Shaping a nanobody against a Bacillota GCN5-related N-acetyltransferase

How does a binder cover a surface where oily and charged side chains lie close together? Burying hydrocarbon is favorable, but burying a charge strips away water that a polar partner must replace. This site on a GCN5-related N-acetyltransferase from Bacillota presents both kinds of chemistry across helix, strands and loops.

The target sequence: MKNSRYPTRQTAEAGVQEDCLYVAEWKGKIIGSIILRHKPETAYLPVKWTMDLDYEKVRVIYTFAVHPDYSGQGIGRQLLEFAIGIGRQTKMKALRLDADNLPAIRLYEKCGFQYIETVDLGLGEYNLPWFTLYEKIL

The starting nanobody: QVQLQESGGGLVQAGGSLRLSCKASGITSSIDLMTWYRQAPGKERELVALIYKKGRTDTVDSVKGRFTISRDNVQNTVYLEMNNLKPEDTAVYYCNAKVPRNPEGYWGQGTQVTVSS

Structure prediction before any mutation:
């Protein structure tokens, strides 16, 4: 463990209605990323979320990744808390996302996201992933 | 609308095995996801394993290879097979059933697992 390992953050500005890419950076290297956008995947549309909201009041998390060499070091939580902060600063009512693995589910639960439902987002019949949908009211 | 009853906990020596059961009753067709959580004294409750309605499973790294979650759809029972138990596995184990639009889901009362060294 290194005392100076906490990343600095860089962001790509995209405006309220557009995708925003945020990155975690350590010593010039991108070690994690998160994308916030308003537009949901089509599979989100029939879902009965806890609040009926226009997606202009919602941030959807699409890509959330931490570099494998830095996993387990709190980078994912820092990115997610940063995204929660952006949602609050921009007056959003909710964050919505999906998860297909247990580490992601654990992280979302620890950050106060609530389970909504499980959906099949694939179109095949064999080995297609199931996704769990989560929502955090802001 | 869903009731859960855990069983199978107890005292076991390190290296031993236990099988926990979680029997679901009520409107069980609404259940999307069954999970096991555990809570050790003085610690936060943590997710241990899950099984989706169509059978896909996952477990946390700390128990991978030692714990296996499975399901009997005829008896509406989910199992947690725990092998090579260690003292750090000591906790109250809870099962939880996730249903659509119920963020808390349904919880059992828990079953104590104690692993002596």
């Amino acid at each position: 463990m290194k005392n100076s390992r906490y990343p600095t953050r860089q962001t790509a500005e995209a405006g309220v209605q557009e995708d925003c890419l945020y990155v975690a950076e350590w010593k010039g290297k991108i070690i994690g990323s998160i994308i916030l956008r308003h537009k949901p995947e089509t599979a989100y549309l029939p879902v009965k979320w806890t609040m009926d909201l226009d997606y202009e009041k919602v941030r959807v998390i699409y890509t959330f990744a931490v570099h494998p060499d830095y996993s387990g070091q709190g980078i994912g939580r820092q990115l997610l808390e940063f995204a929660i902060g952006i949602g609050r600063q921009t007056k959003m009512k909710a964050l919505r996302l999906d998860a297909d693995n247990l580490p992601a589910i654990r992280l979302y639960e620890k950050c106060g996201f609530q389970y909504i439902e499980t959906v099949d987002l694939g179109l095949g019949e064999y080995n297609l992933p199931w996704f769990t949908l989560y929502e955090k009211i802001l | 609308q869903v009731q859960l009853q855990e069983s199978g906990g107890g005292l076991v020596q390190a290296g031993g095995s236990l099988r926990l059961s979680c029997k679901a009753s009520g409107i069980t067709s609404s259940i999307d996801l069954m999970t096991w959580y555990r809570q050790a004294p003085g610690k936060e409750r943590e997710l241990v394993a899950l099984i989706y309605k169509k059978g896909r499973t996952d477990t946390v790294d700390s128990v991978k290879g030692r714990f296996t979650i499975s399901r009997d759809n005829v008896q509406n029972t989910v199992y947690l097979e725990m092998n090579n138990l260690k003292p750090e596995d000591t906790a109250v184990y809870y099962c939880n059933a996730k249903v659509p639009r119920n963020p808390e889901g349904y919880w059992g009362q828990g079953t104590q697992v104690t692993v002596s060294s």

Numbering runs sequentially along each chain and follows no antibody scheme. All structures and outcomes here are computed, and none has been confirmed by experiment. Each round is made from and compared with the working design, the best one so far.

1. What does T28I/K54S do, when the binder's T28 in CDR1 has no steady target contact and its K54 in CDR2 lies against target W130? Predicted binding is improved, and both changes are kept. I28 still has no steady partner, and S54 still meets W130. Shedding a long, charged side chain at the interface may help, but neither change can be credited separately.

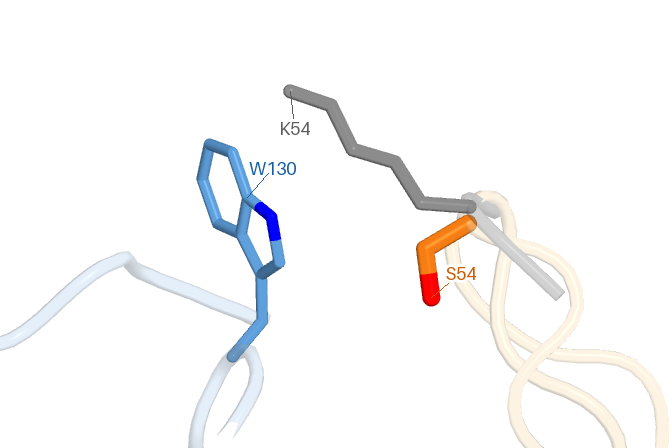
K54S beside target W130, with the old side chain gray, the new one orange and the target's residues blue. Each close-up shows one of several predicted models, with close polar atoms joined by dashes; the text counts only contacts that most of the models share.

2. The binder's L50 in CDR2 rests on L102 of the target helix, so how does L50A fare? Predicted binding is essentially unchanged, and leucine stays. Alanine only grazes L102, and framework Y37 and V60 lose their packing with target E109 and R106, respectively. The leucine apparently brings little net benefit in this setting.

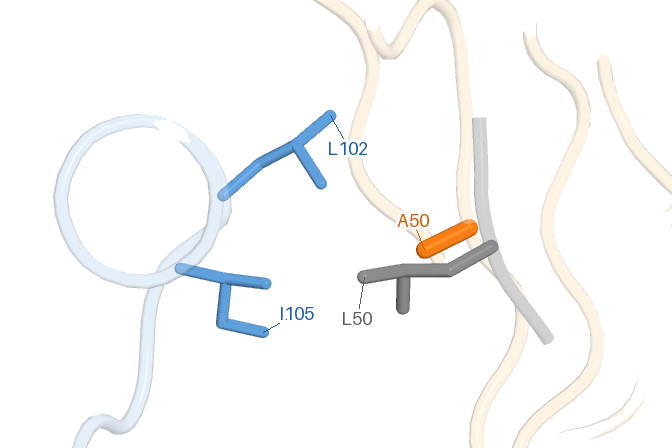
L50A with target L102 and I105.

3. What follows from V99F in CDR3, where the binder's valine just brushes target Y115 and I116? The modelled interface deteriorates, so valine is retained. The variant cannot be placed reliably on the target, leaving no contacts to interpret. One possibility is that the ring disturbs the shape of CDR3.

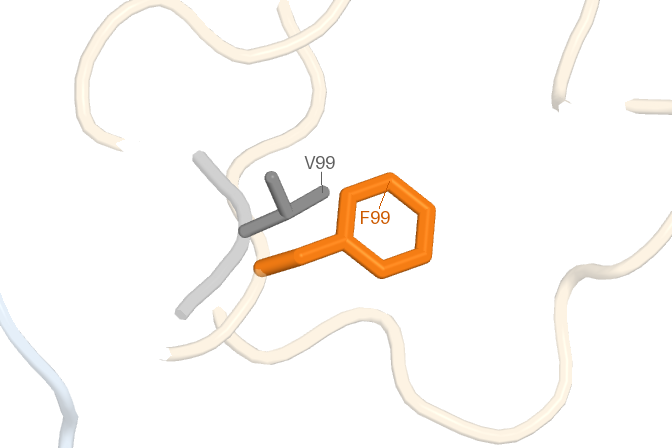
V99F, with no target residue close enough to be drawn.

4. The binder's R101 in CDR3 leans on target K48, makes a backbone-to-backbone hydrogen bond with I116 and forms a salt bridge with E117. How does R101V compare? It is predicted to weaken binding and is dropped. Valine preserves the K48 contact and the backbone bond but cannot pair with E117, and binder Y37 stops packing against target E109. The missing charge pair is the likely cost.

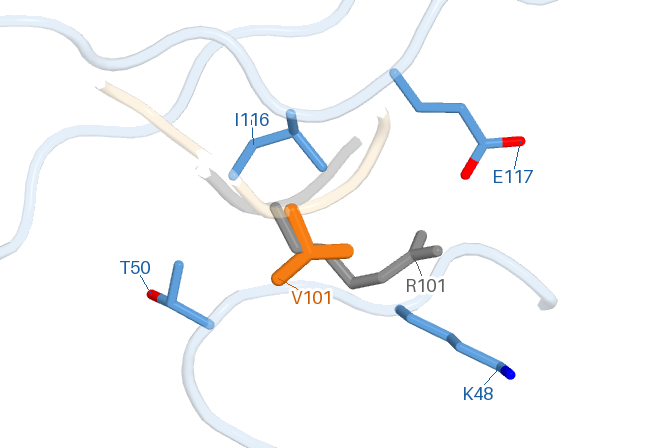
R101V among target K48, T50, I116 and E117.

5. What about Y52L, at a CDR2 tyrosine that sits against target T118? This brings a predicted gain, and L52 joins the working design. Leucine lies against target W130, while target D120 acquires a hydrogen bond from binder S54 and a salt bridge from binder R56. Some contacts with target L102 and R106 disappear. CDR2 seems to settle differently, with the bonds to D120 outweighing those losses.

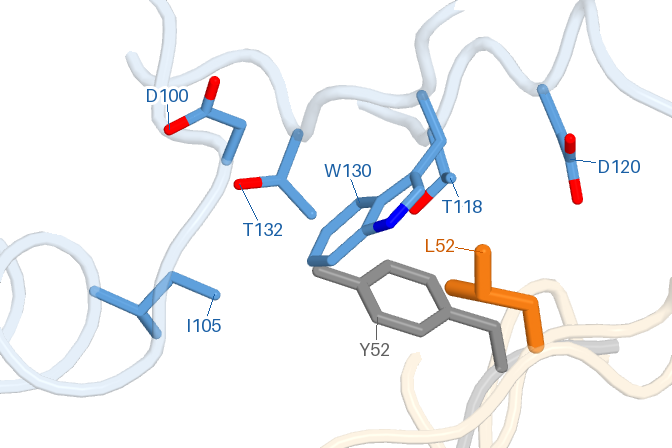
Y52L with target residues including T118, D120, W130 and T132.

6. The binder's L33 in CDR1 touches the target's Y115. What happens with L33V? Predicted binding stays about level, and the working design keeps leucine. Valine also reaches Y115, which suggests that either aliphatic side chain can serve here.

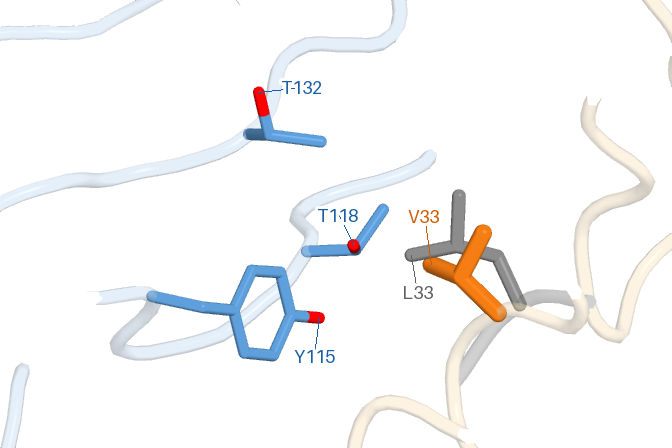
L33V near target Y115, T118 and T132.

7. With binder L52 now against target W130, what does L52W bring? There is no clear predicted gain or loss, so L52 remains. Tryptophan meets target D100 and T132, binder R56 and D58 bond to the target backbone at D100 and L102, and binder L47 regains target R106. In exchange, CDR2 gives up its bonds to target D120 and L128. The two arrangements appear comparable, so smaller size alone cannot explain leucine's advantage over tyrosine.

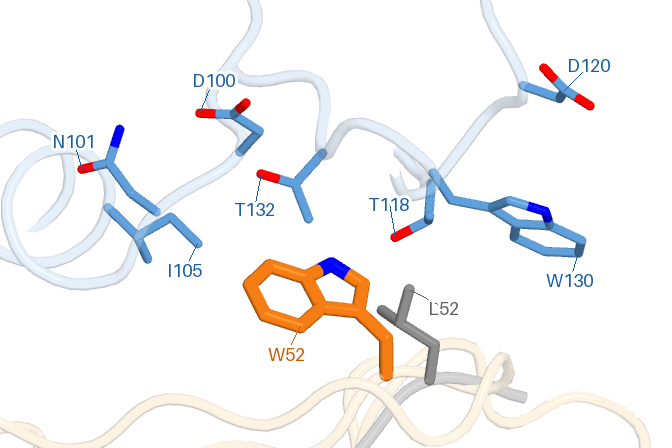
L52W with target residues including D100, D120, W130 and T132.

8. How does the design respond to P103S, where the binder's CDR3 proline contacts target Q114? The modelled interface improves, and serine is carried forward. It keeps the Q114 contact, while binder R101 adds a hydrogen bond to the target's K48 backbone and packing against I116. Binder D32 loses its packing with target T118. Releasing proline's backbone constraint may let the loop seat R101 more closely.

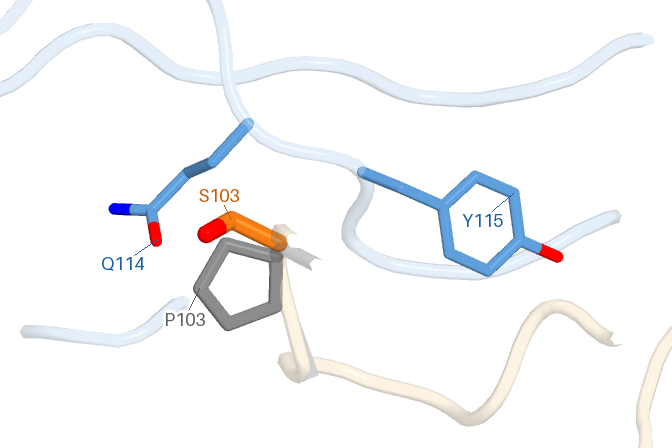
P103S beside target Q114 and Y115.

9. The binder's D32 in CDR1 hydrogen-bonds to target Y115, which it also rests on, and to the T118 backbone, while its L52 contacts target T118, D120 and W130. What comes of D32R/L52V? Predicted binding is reduced, and neither change is kept. R32 forms a salt bridge with target E117 but abandons the aspartate's bonds, and V52 no longer reaches T118. CDR2 gains backbone bonds to D120, while binder Y37 loses its packing and K98 its salt bridge with target E109. The losses presumably outweigh the gains, though either change could be responsible.

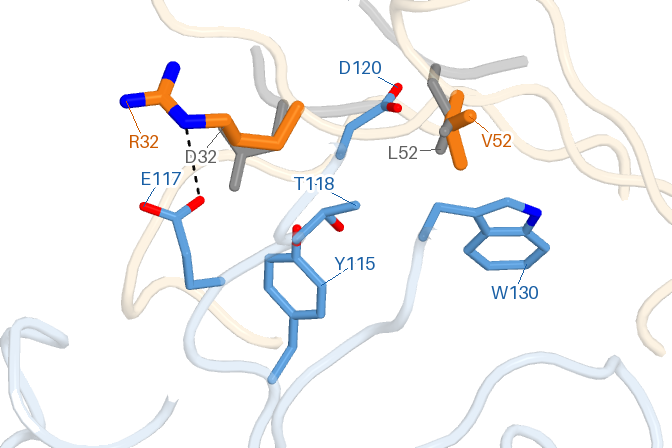
D32R/L52V with target Y115, E117, T118, D120 and W130.

10. What does L50F do, now that the binder's leucine touches both L102 and W130 on the target? The result is a large predicted loss, and the change is discarded. Phenylalanine keeps both partners and adds target I105, but binder L47, Y37 and L33 lose their packing with target I105, E109 and Y115, respectively. The ring may win its own contact by holding its neighbors away.

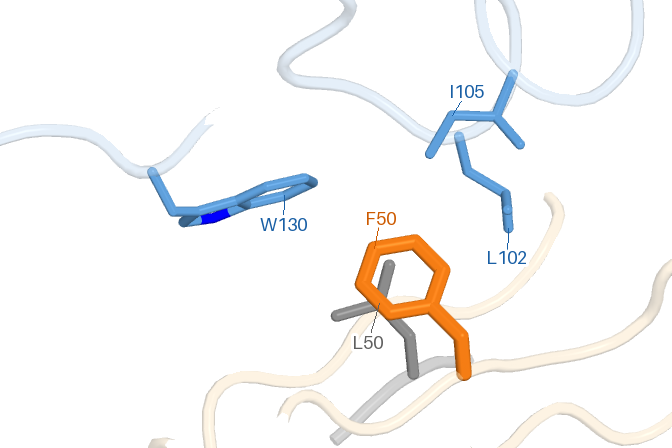
L50F with target L102, I105 and W130.

11. The binder's D58 in CDR2 also lies against target L102 and W130. How does D58F suit that spot? Predicted binding falls sharply, and aspartate stays. No dependable placement of the variant emerges, so contacts cannot supply the reason. The ring may be too bulky, or the aspartate may help organize CDR2.

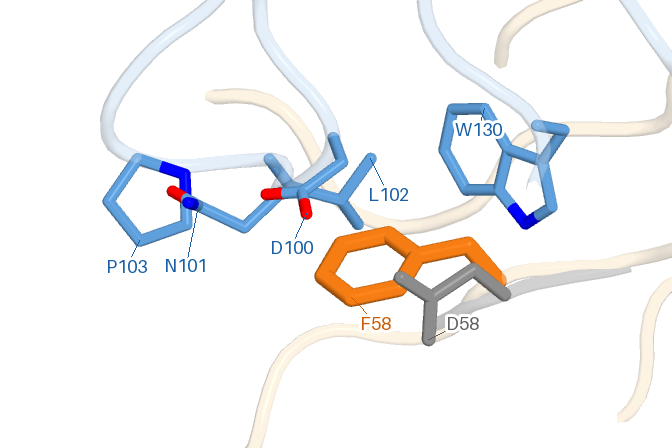
D58F laid onto the earlier design's pose, near target D100, N101, L102, P103 and W130.

12. The binder's R56 in CDR2 pairs with target D120 and hydrogen-bonds to N127 and the L128 backbone, while its R101 engages target K48, I116 and E117. What is the effect of R56L/R101T? The modelled interface deteriorates severely, and both arginines are retained. L56 merely skims target W130, and T101 keeps only the backbone bond to I116. Losing the polar networks is the probable cause, although this round cannot divide the cost between them.

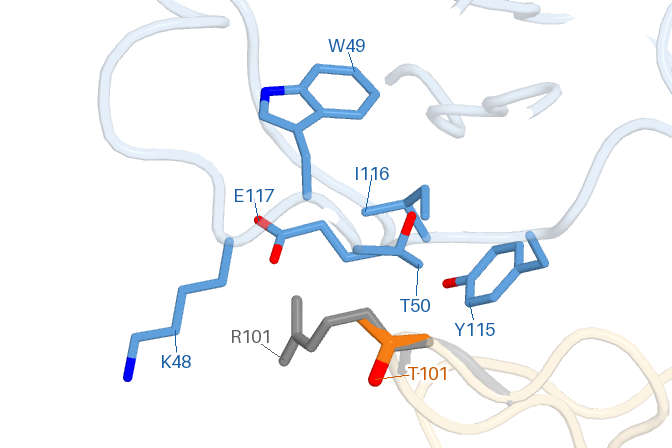
R101T with target residues including K48, T50, I116 and E117.

13. And R101E alone, replacing the binder arginine that holds target K48, I116 and E117? Predicted binding is reduced, so the change is set aside. Glutamate makes only glancing contact with K48 and I116, and even the backbone bond is gone. The nearby lysine might seem a partner for an acid, but repulsion from E117 plausibly dominates. As with valine, the salt bridge is lost.

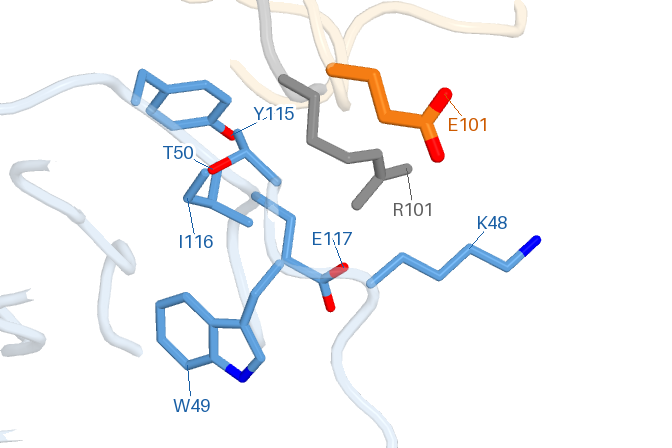
R101E with target residues including K48, I116 and E117.

14. What does R56M make of the binder position that bonds to target D120, N127 and L128? It is predicted to weaken binding greatly and is not adopted. Methionine touches target G124 but reproduces none of those bonds. Since it too is long and flexible, the arginine's value probably lies in its charged, hydrogen-donating tip.

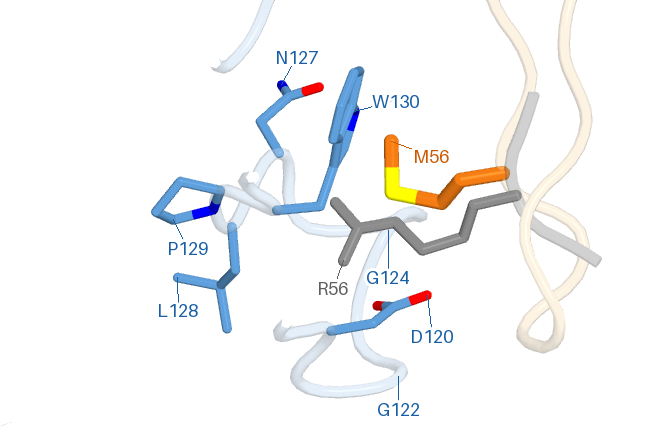
R56M with target residues including D120, G124, N127 and L128.

15. Binder L33 rests against target Y115, and binder S54 hydrogen-bonds to target D120. Where does L33V/S54T lead? It leads to a large predicted loss, and the working design stands. Both contacts survive, and T54 adds packing against D120, yet binder R101 loses its bond to the target's K48 backbone and its salt bridge with E117. L33V alone was neutral, so suspicion falls on threonine's extra methyl or on the combination, though that test preceded P103S. The local contacts do not explain so large an effect.

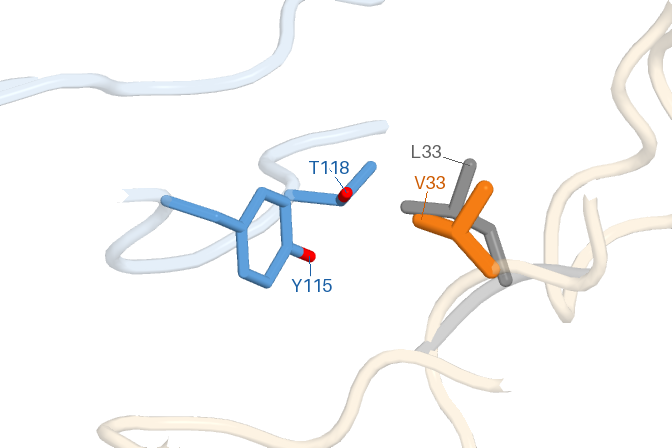
L33V beside target Y115 and T118.

16. What does L50A do in the present working design, where the binder's leucine contacts target L102 and W130? This time it is predicted to strengthen binding, and alanine is kept. A50 hardly reaches L102, but binder S54 now meets target L123 and binder R56 meets G124, while binder L33 slips away from target Y115. Less bulk may let CDR2 approach the target loop, which fits the predicted loss with phenylalanine. The contrast with round 2 suggests that the benefit depends on Y52L, P103S or both.

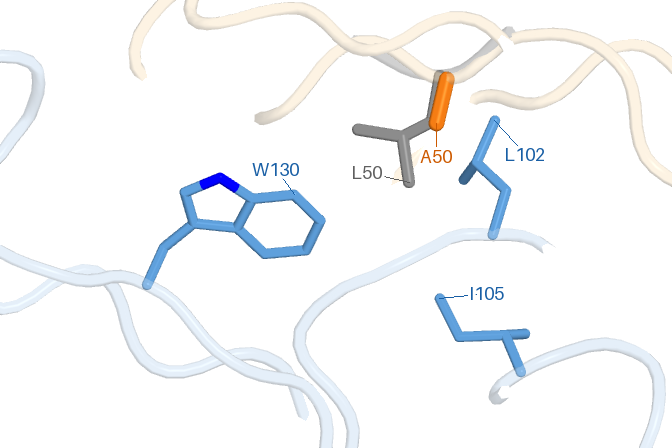
L50A with target L102, I105 and W130.

17. Binder R56 now engages target D120, G124, L128 and W130, and binder R101 engages target K48, T50, I116 and E117. How does R56M/R101E fare here? Predicted binding is greatly reduced, and the pair is rejected. The variant's position on the target is too uncertain to read contacts from. Each change was unfavorable alone, so removing the partners of D120 and E117 is again the likely explanation.

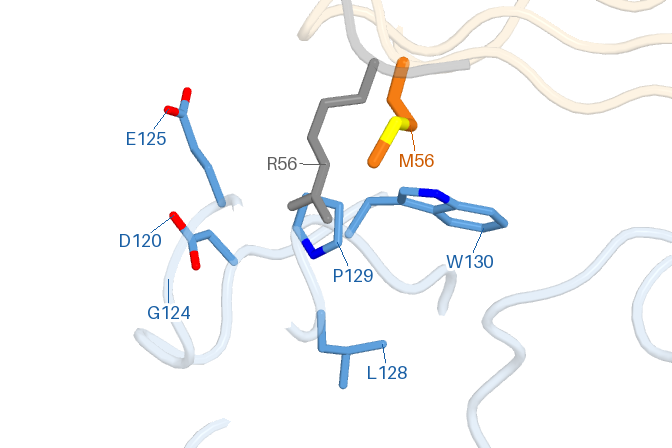
R56M with target residues including D120, G124, L128 and W130.

18. What happens with L33R, when the binder's leucine only brushes target Y115, T118 and T132? The modelled interface deteriorates markedly, and leucine stays. Arginine forms a salt bridge with target E109 and a hydrogen bond to Y134, but binder Y37, L47 and S54 lose their packing with target E109, I105 and L123, respectively. Where valine was tolerated on its own, a long, charged side chain probably disrupts more than its new bonds repay.

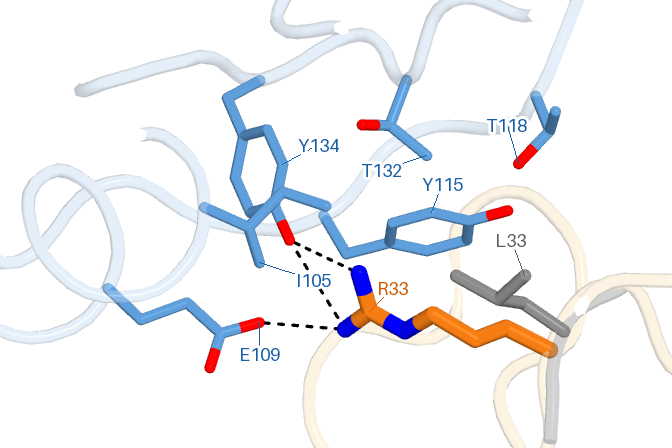
L33R with target residues including I105, E109, Y115 and Y134.

The best design overall comes from round 16 and carries T28I/L50A/Y52L/K54S/P103S. Its predicted binding is greatly improved over the start, and its interface is modelled with confidence.

The final sequence: QVQLQESGGGLVQAGGSLRLSCKASGIISSIDLMTWYRQAPGKERELVAAILKSGRTDTVDSVKGRFTISRDNVQNTVYLEMNNLKPEDTAVYYCNAKVPRNSEGYWGQGTQVTVSS

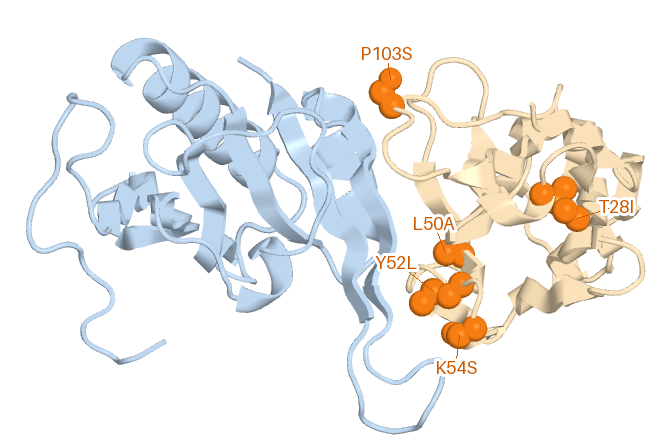
The whole final complex, with the target pale blue, the binder pale orange and the side chains that differ from the start as orange spheres.

So what does this target want from a binder? The predictions favor arginine at binder positions 56 and 101, paired with target D120 and E117 and hydrogen-bonded to nearby target backbone. They also favor keeping binder D58 against target L102 and W130 and, less certainly, D32 bonded to target Y115 and T118. The target helix is held by binder Y37, E44, R45, L47 and K98, none of which was varied.

Around these anchors, the predictions favor modest side chains on the binder: alanine at 50 once the other changes are present, serine at 103, an aliphatic residue at 33, and leucine at 52, where tryptophan does about as well. Serine at 54 supplies a hydrogen bond to target D120, though it was never tested alone. The predictions argue against replacing either arginine, putting phenylalanine at binder 50, 58 or 99, or adding a salt bridge at the expense of the surrounding packing.